# Designing a minibinder for a Deferribacterales response regulator

This site on a response regulator from Deferribacterales poses a mixed chemical problem. A helix and nearby loops present nonpolar side chains among charged residues and exposed backbone. A binder has to cover the greasy surface while compensating the polar groups it takes away from water.

Target sequence: MTKDLSSLSILYVEDESVTRMAVTRVLQKRVGNIYPAKDGKEGLSMFLEHRPDMVLTDLQMPVMDGWEMISEIRKVAPAVPIIVISAYEYDNSDRTVSDSIVKPVIKDTLFEKIECCSK

Starting binder, 93 residues: PVTIEEIIEQAKKFKDNEDFSDVVELFIRIVEEELEELKKNGGDREKRRRKIYRLMRQFISVIPFLSSDDDDDDEIKPLIEELEEMIDEFLKQ

Modelled complex:
Amino acid sequence: MTKDLSSLSILYVEDESVTRMAVTRVLQKRVGNIYPAKDGKEGLSMFLEHRPDMVLTDLQMPVMDGWEMISEIRKVAPAVPIIVISAYEYDNSDRTVSDSIVKPVIKDTLFEKIECCSK
Amino acid sequence: PVTIEEIIEQAKKFKDNEDFSDVVELFIRIVEEELEELKKNGGDREKRRRKIYRLMRQFISVIPFLSSDDDDDDEIKPLIEELEEMIDEFLKQ
């Protein structure tokens, strides 16, 4: 029915614990490896350690916001797909990120964006 | 009017569900902690109420993820819908 994601690894960064667990559970059903992180500092650390195929991140986080994490990731992985989740539409004219999702996150939209960015 | 305690009791009906139990138990634990803080003298009751309201809004946004892609049995769907309806009613108060 849908694209095979079972070999894909994703870093998922979300500071709200219930949301992080819920989205991780859904991703785990289709994606090979999920590395959940609670903030940009943990996310960057996990990126450097595991070098996931893709990054999915909320933009506003208390310790290191999503933009700071993205900037650091781009220094070591300029081409890695990054999908951002935000409360508002994001203008990607500078092409900093690969795609964006406006909250509320819808499961089908989430997987559509992941599938598009995985190639 | 729907109470926080009623929402917790409805959410507890998911404890045995493999797909939902961890997520729902985490939600219940966080809300119960905030309720206990509300009962204490000297706490900032307004800040605690705002946090509970925010937790309810956040949880309703993850409810769509509690539905399984693999067509979970129909017994779970009505319980999810009732929980969602209770939280919606709470948020209107």

All structures and outcomes here are computed, and none has experimental support.

At the start, binder helix 2 lays V23 and L26 along the target helix around M21, while binder D19 and D22 pair with target K29 and R25. On binder helix 3, Q58, F59 and V62 meet target E16, V18 and T19, and F65 sits among target V23, V26, V105, K107 and L110. Each step modifies the current lead, initially this design.

## Step 1: F59E

If F59E is made, binding to the target is predicted to be far poorer. Binder F59 rests against target V18, whereas the glutamate variant cannot be placed reliably on the target. Putting a charge beside that valine is presumably costly. F59 stays.

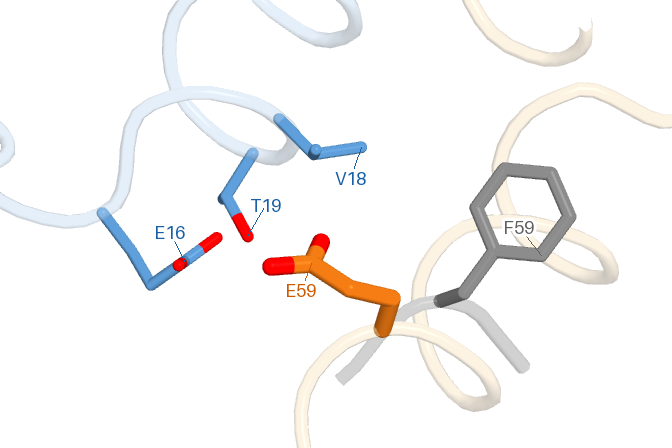
F59E near target E16, V18 and T19, with the old side chain gray, the new one orange and target residues blue. Only one of the repeated predictions is pictured each time, with dashes for its possible hydrogen bonds; the description keeps to bonds found in a majority of the models.

## Step 2: I63L

After I63L, the binder is expected to gain affinity over the current lead. Neither side chain at this helix 3 position keeps contact with the target. Elsewhere, binder Q58 gains hydrogen bonds to target E16 and the V18 backbone, and takes over packing against V18 from binder F59. This suggests a small adjustment in how the helix sits. I63L is carried forward.

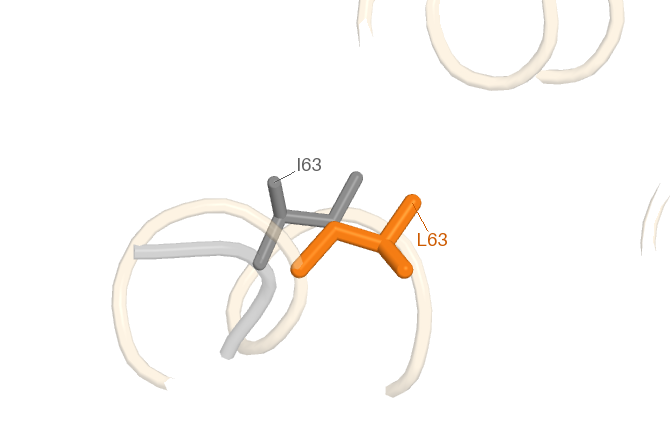
I63L, with no target residue near enough to draw.

## Step 3: V23R, Q58Y, S68D

Combining V23R, Q58Y and S68D yields a binder predicted to grip the target far less firmly. In the lead, binder V23 lies against target M21 and A22, Q58 hydrogen-bonds at the start of the target helix, and S68 grazes target K107. The variant has no dependable binding geometry. Bulkier residues at 23 and 58 may fit poorly, but no single substitution can be blamed. All are dropped.

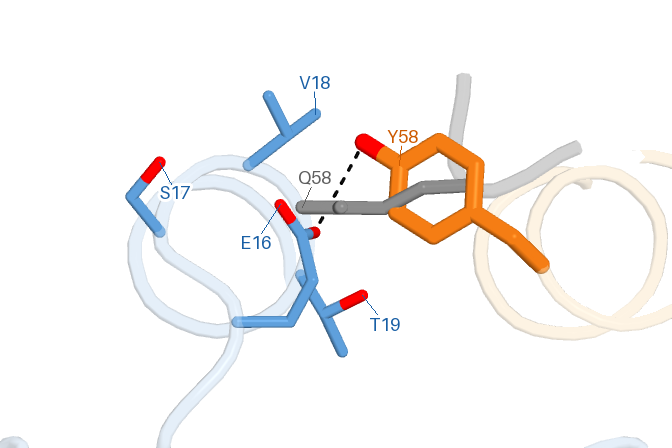
Q58Y beside target E16, S17, V18 and T19.

## Step 4: I30L, S68Q, D71P

If I30L, S68Q and D71P are made, modelled binding is better. Where serine only grazed target K107, binder Q68 reaches from helix 3 to lie against I106 and K107 and hydrogen-bond to the K107 backbone. Binder position 30 still just brushes target S17 and V18, and loop position 71 makes no lasting contact.

Glutamine's reach is a plausible explanation, though it is not tested alone. The variant becomes the current lead despite losing some hydrogen bonds from binder E18 and Q58.

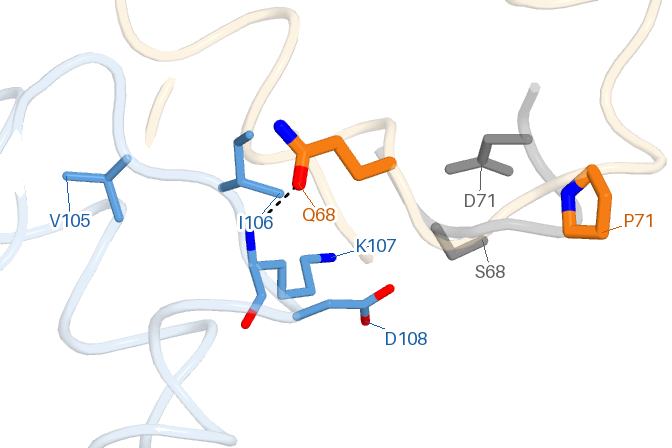
S68Q and D71P with target V105, I106, K107 and D108, the old binder laid onto the new pose.

## Step 5: Q58H, D69Q

After Q58H and D69Q, the binder shows a large predicted loss in affinity. Binder H58 still touches target E16 but gives up the packing and backbone hydrogen bond with V18. In the binder loop, position 69 trades a salt bridge with target K107 for contacts with V26 and K29, and binder Q68 leaves target I106. Either substitution could be responsible, and neither is kept.

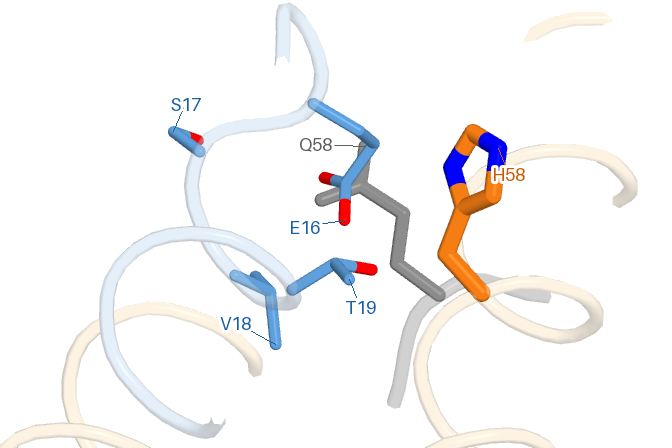
Q58H beside target E16, S17, V18 and T19.

## Step 6: S21K

S21K yields a binder expected to grip the target more firmly than the current lead. Neither serine nor lysine at this helix 2 position engages the target consistently, so the contacts do not explain the gain. S21K joins the lead.

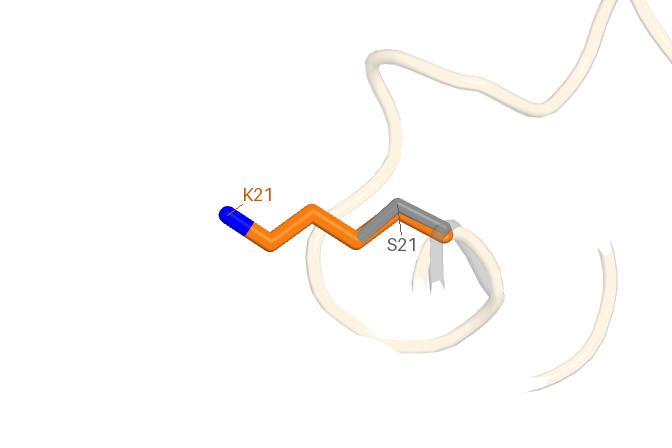
S21K, with no target residue within drawing range.

## Step 7: D22G

If D22G is made, computed binding is much poorer. Binder D22 lies against target R25 and forms a salt bridge with it; with glycine, no reliable complex emerges. Losing the charge pair probably matters, and glycine may also loosen helix 2. D22 stays.

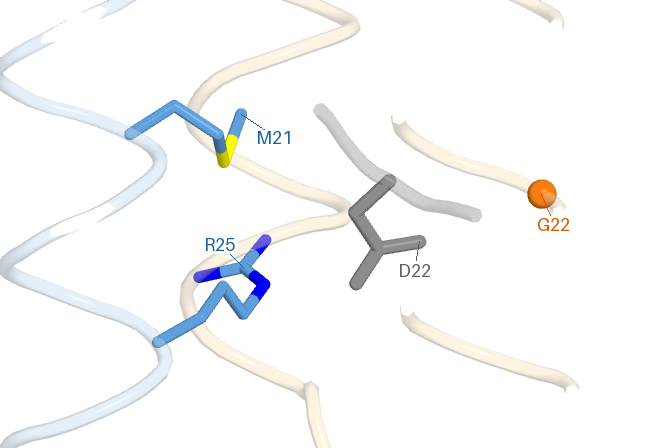
D22G near target M21 and R25, the variant laid onto the earlier design's pose.

## Step 8: L26E, Q58E

After L26E and Q58E, predicted affinity falls far below the current lead's. Binder E26 adds a hydrogen bond to target S17 but puts a carboxylate against V18 and M21, where leucine offered hydrocarbon. Binder E58 hydrogen-bonds to the target backbone and T19, close to the like charge of E16. Binder contacts with target R25, I106 and K107 also thin out.

Burying E26 is a plausible cost, although this pair does not isolate it. Both are discarded.

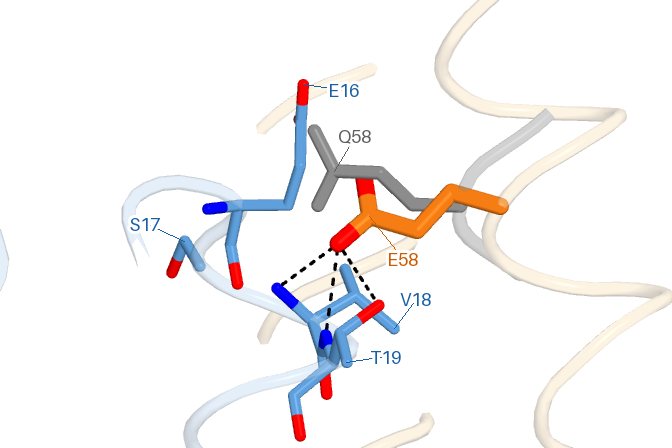
Q58E beside target E16, S17, V18 and T19.

## Step 9: K15I, S67G, M86A

Together, K15I, S67G and M86A yield a binder modelled to grip about as firmly as the current lead. These positions, on helices 1, 3 and 4, have no persistent target contact before or after. Binder L26 loses its packing with target V18, and binder F65 with target L110, at no evident cost. The lead is unchanged.

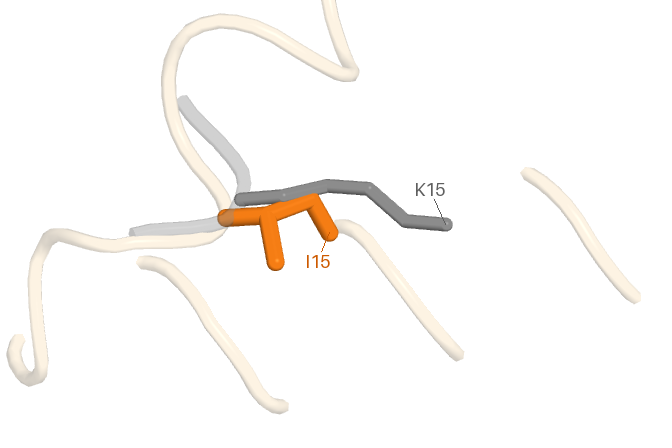
K15I, with no target residue close enough to show.

## Step 10: D73N

If D73N is made, binding is predicted to be comparable. This binder loop position has no regular target partner as either acid or amide, so its charge appears to matter little. The lead keeps D73.

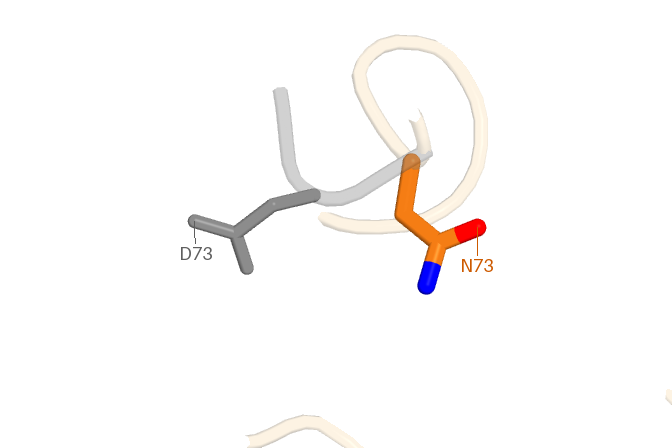
D73N, with no target residue near enough to draw.

## Step 11: F65R

After F65R, the binder is expected to suffer a large loss in affinity. Arginine retains contact with target V23 and V105 and hydrogen-bonds to the V105 backbone, but lacks the ring's contacts with V26, K107 and L110. Binder L66 and Q68 also lose their hydrogen bonds to target K107. This largely nonpolar patch seems ill suited to a charged group. F65 stays.

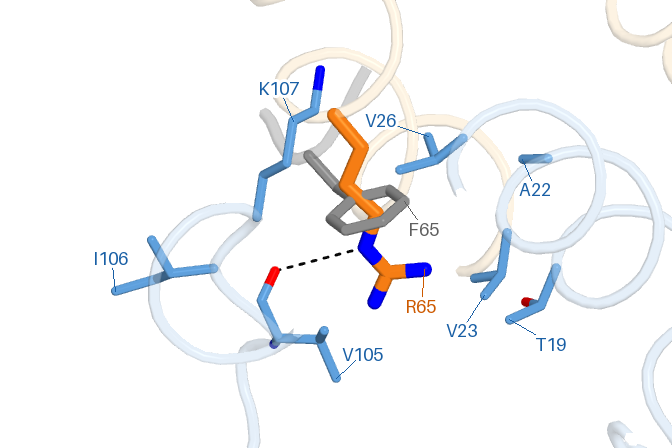
F65R among target residues including V23, V26, V105 and K107.

## Step 12: V23P, Q58E

V23P with Q58E yields a binder predicted to hold the target about as firmly. Binder P23 preserves valine's packing against target M21 and A22. Binder E58 hydrogen-bonds to the backbone of target S17, V18 and T19, perhaps offsetting repulsion from E16. Packing grows around target V18 and M21 and is lost at L110.

Glutamate can thus be tolerated at 58, which casts more suspicion on L26E in step 8. Neither substitution is adopted.

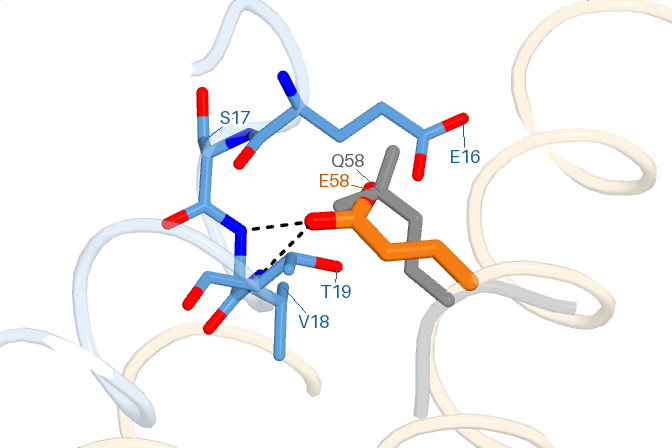
Q58E with target E16, S17, V18 and T19.

## Step 13: F59L, L66Y

If F59L and L66Y are made, binding is expected to be poorer. Binder position 59 skims target V18 with either side chain. Binder L66 rests on target A22 and hydrogen-bonds through its backbone to K107, whereas Y66 only brushes A22, R25 and V26. Binder Q68 also loses its I106 packing and K107 hydrogen bond on the target. Tyrosine may be too bulky here, though F59L could contribute. Both are dropped.

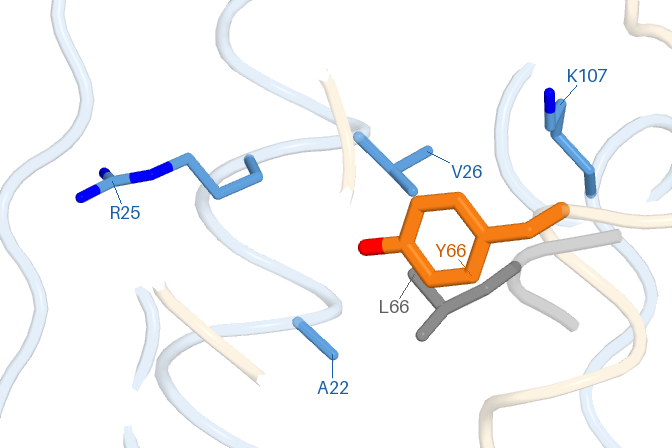
L66Y near target A22, R25, V26 and K107.

## Step 14: S67G

After S67G alone, computed affinity is roughly level with the current lead's. Binder S67 made a backbone hydrogen bond to target K107 in the starting design, but in this lead it has no stable contact, and glycine adds none. Serine is retained.

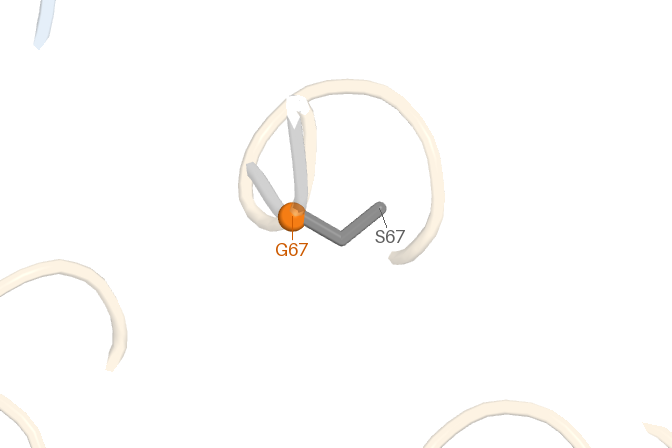
S67G, with no target residue within drawing range.

## Step 15: F65S

F65S yields a binder predicted to grip less firmly. Serine only grazes the patch that phenylalanine fills, and binder L66 and Q68 again lose their hydrogen bonds to target K107. New polar contacts, including a salt bridge from binder D69 to target K29, do not make up the difference. The penalty is milder than with arginine, but both results suggest that the ring helps seat its neighbours. F65 stays.

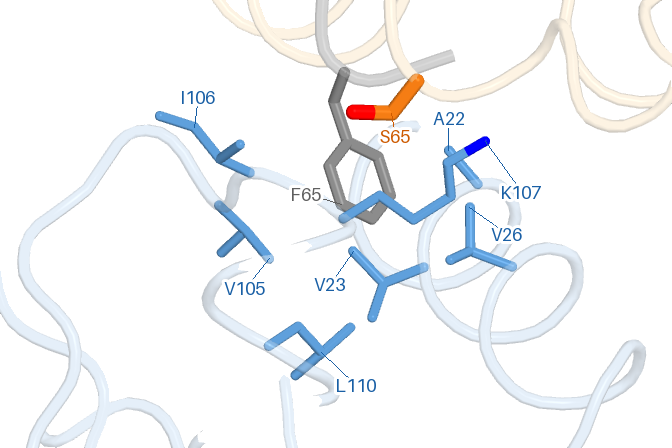
F65S among target residues including V23, V26, V105, K107 and L110.

## Step 16: Q58D, D70Y

If Q58D and D70Y are made, modelled binding is better. Binder D58 keeps glutamine's hydrogen bonds to the backbone of target S17 and V18 and adds bonds to the T19 backbone and side chain. A short carboxylate plausibly suits the free amide groups at the start of a helix.

Target E16 brings a like charge close, but binder R54 now forms salt bridges with target D15 and E16. Binder loop position 70 has no lasting contact either way, so the contacts point toward D58 without proving it responsible. Both enter the lead.

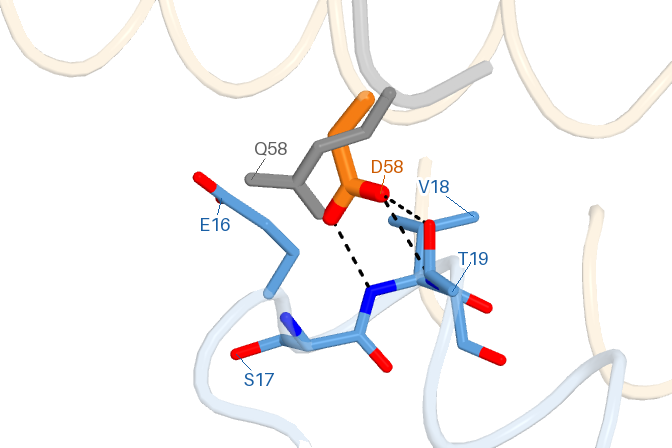
Q58D beside target E16, S17, V18 and T19.

## Step 17: L30A, L55I

After L30A and L55I, predicted affinity drops sharply. Binder L30 and L55 lightly touch target S17 and V18, respectively, and their replacements do not maintain that contact. Binder R54 disengages from target E16, and binder D58 loses its bond to the target S17 backbone. The leucines may position helices 2 and 3, though their effects are not separated. Both leucines stay.

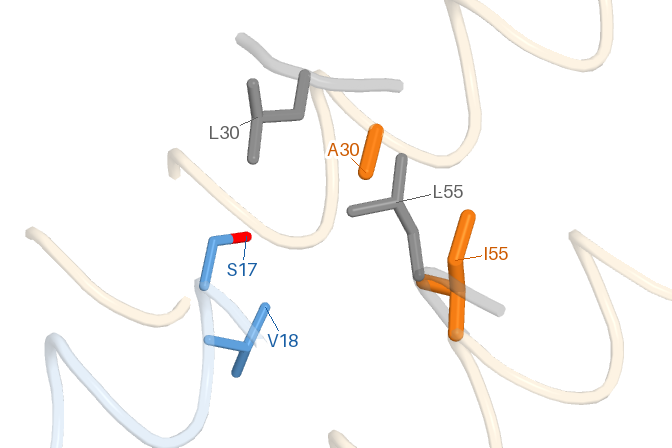
L30A and L55I near target S17 and V18.

## The resulting design

The best design carries S21K, I30L, Q58D, I63L, S68Q, D70Y and D71P. Its interface is modelled with confidence, and it is predicted to bind far better than the start.

Final sequence: PVTIEEIIEQAKKFKDNEDFKDVVELFIRLVEEELEELKKNGGDREKRRRKIYRLMRDFISVLPFLSQDYPDDDEIKPLIEELEEMIDEFLKQ

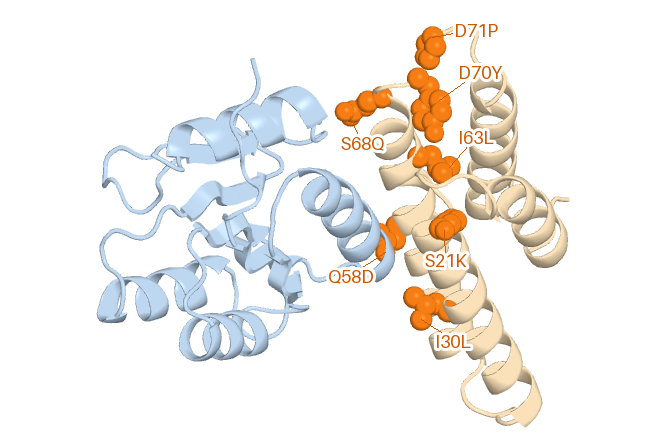
The final complex, with the target pale blue, the binder pale orange and side chains that differ from the start as orange spheres.

## What this target wants

The predictions favor a nonpolar centre. Binder F65 fills the patch around target V23, V26 and V105, while binder V23, L26, F59, V62 and L66 cover target V18, M21 and A22.

Around it, they favor matched polar groups: binder D58 at the start of the target helix, and binder Q68 reaching the backbone of target V105 and K107. Binder acids D19, D22 and D69 pair with target K29, R25 and K107, and binder R54 pairs with target D15 and E16.

Single substitutions argue against an acid at binder position 59, arginine or serine at 65, and glycine at 22. Combined substitutions suggest, less certainly, avoiding charges at 23 and 26, aromatic rings at 58 and 66, and joint replacement of the leucines at 30 and 55.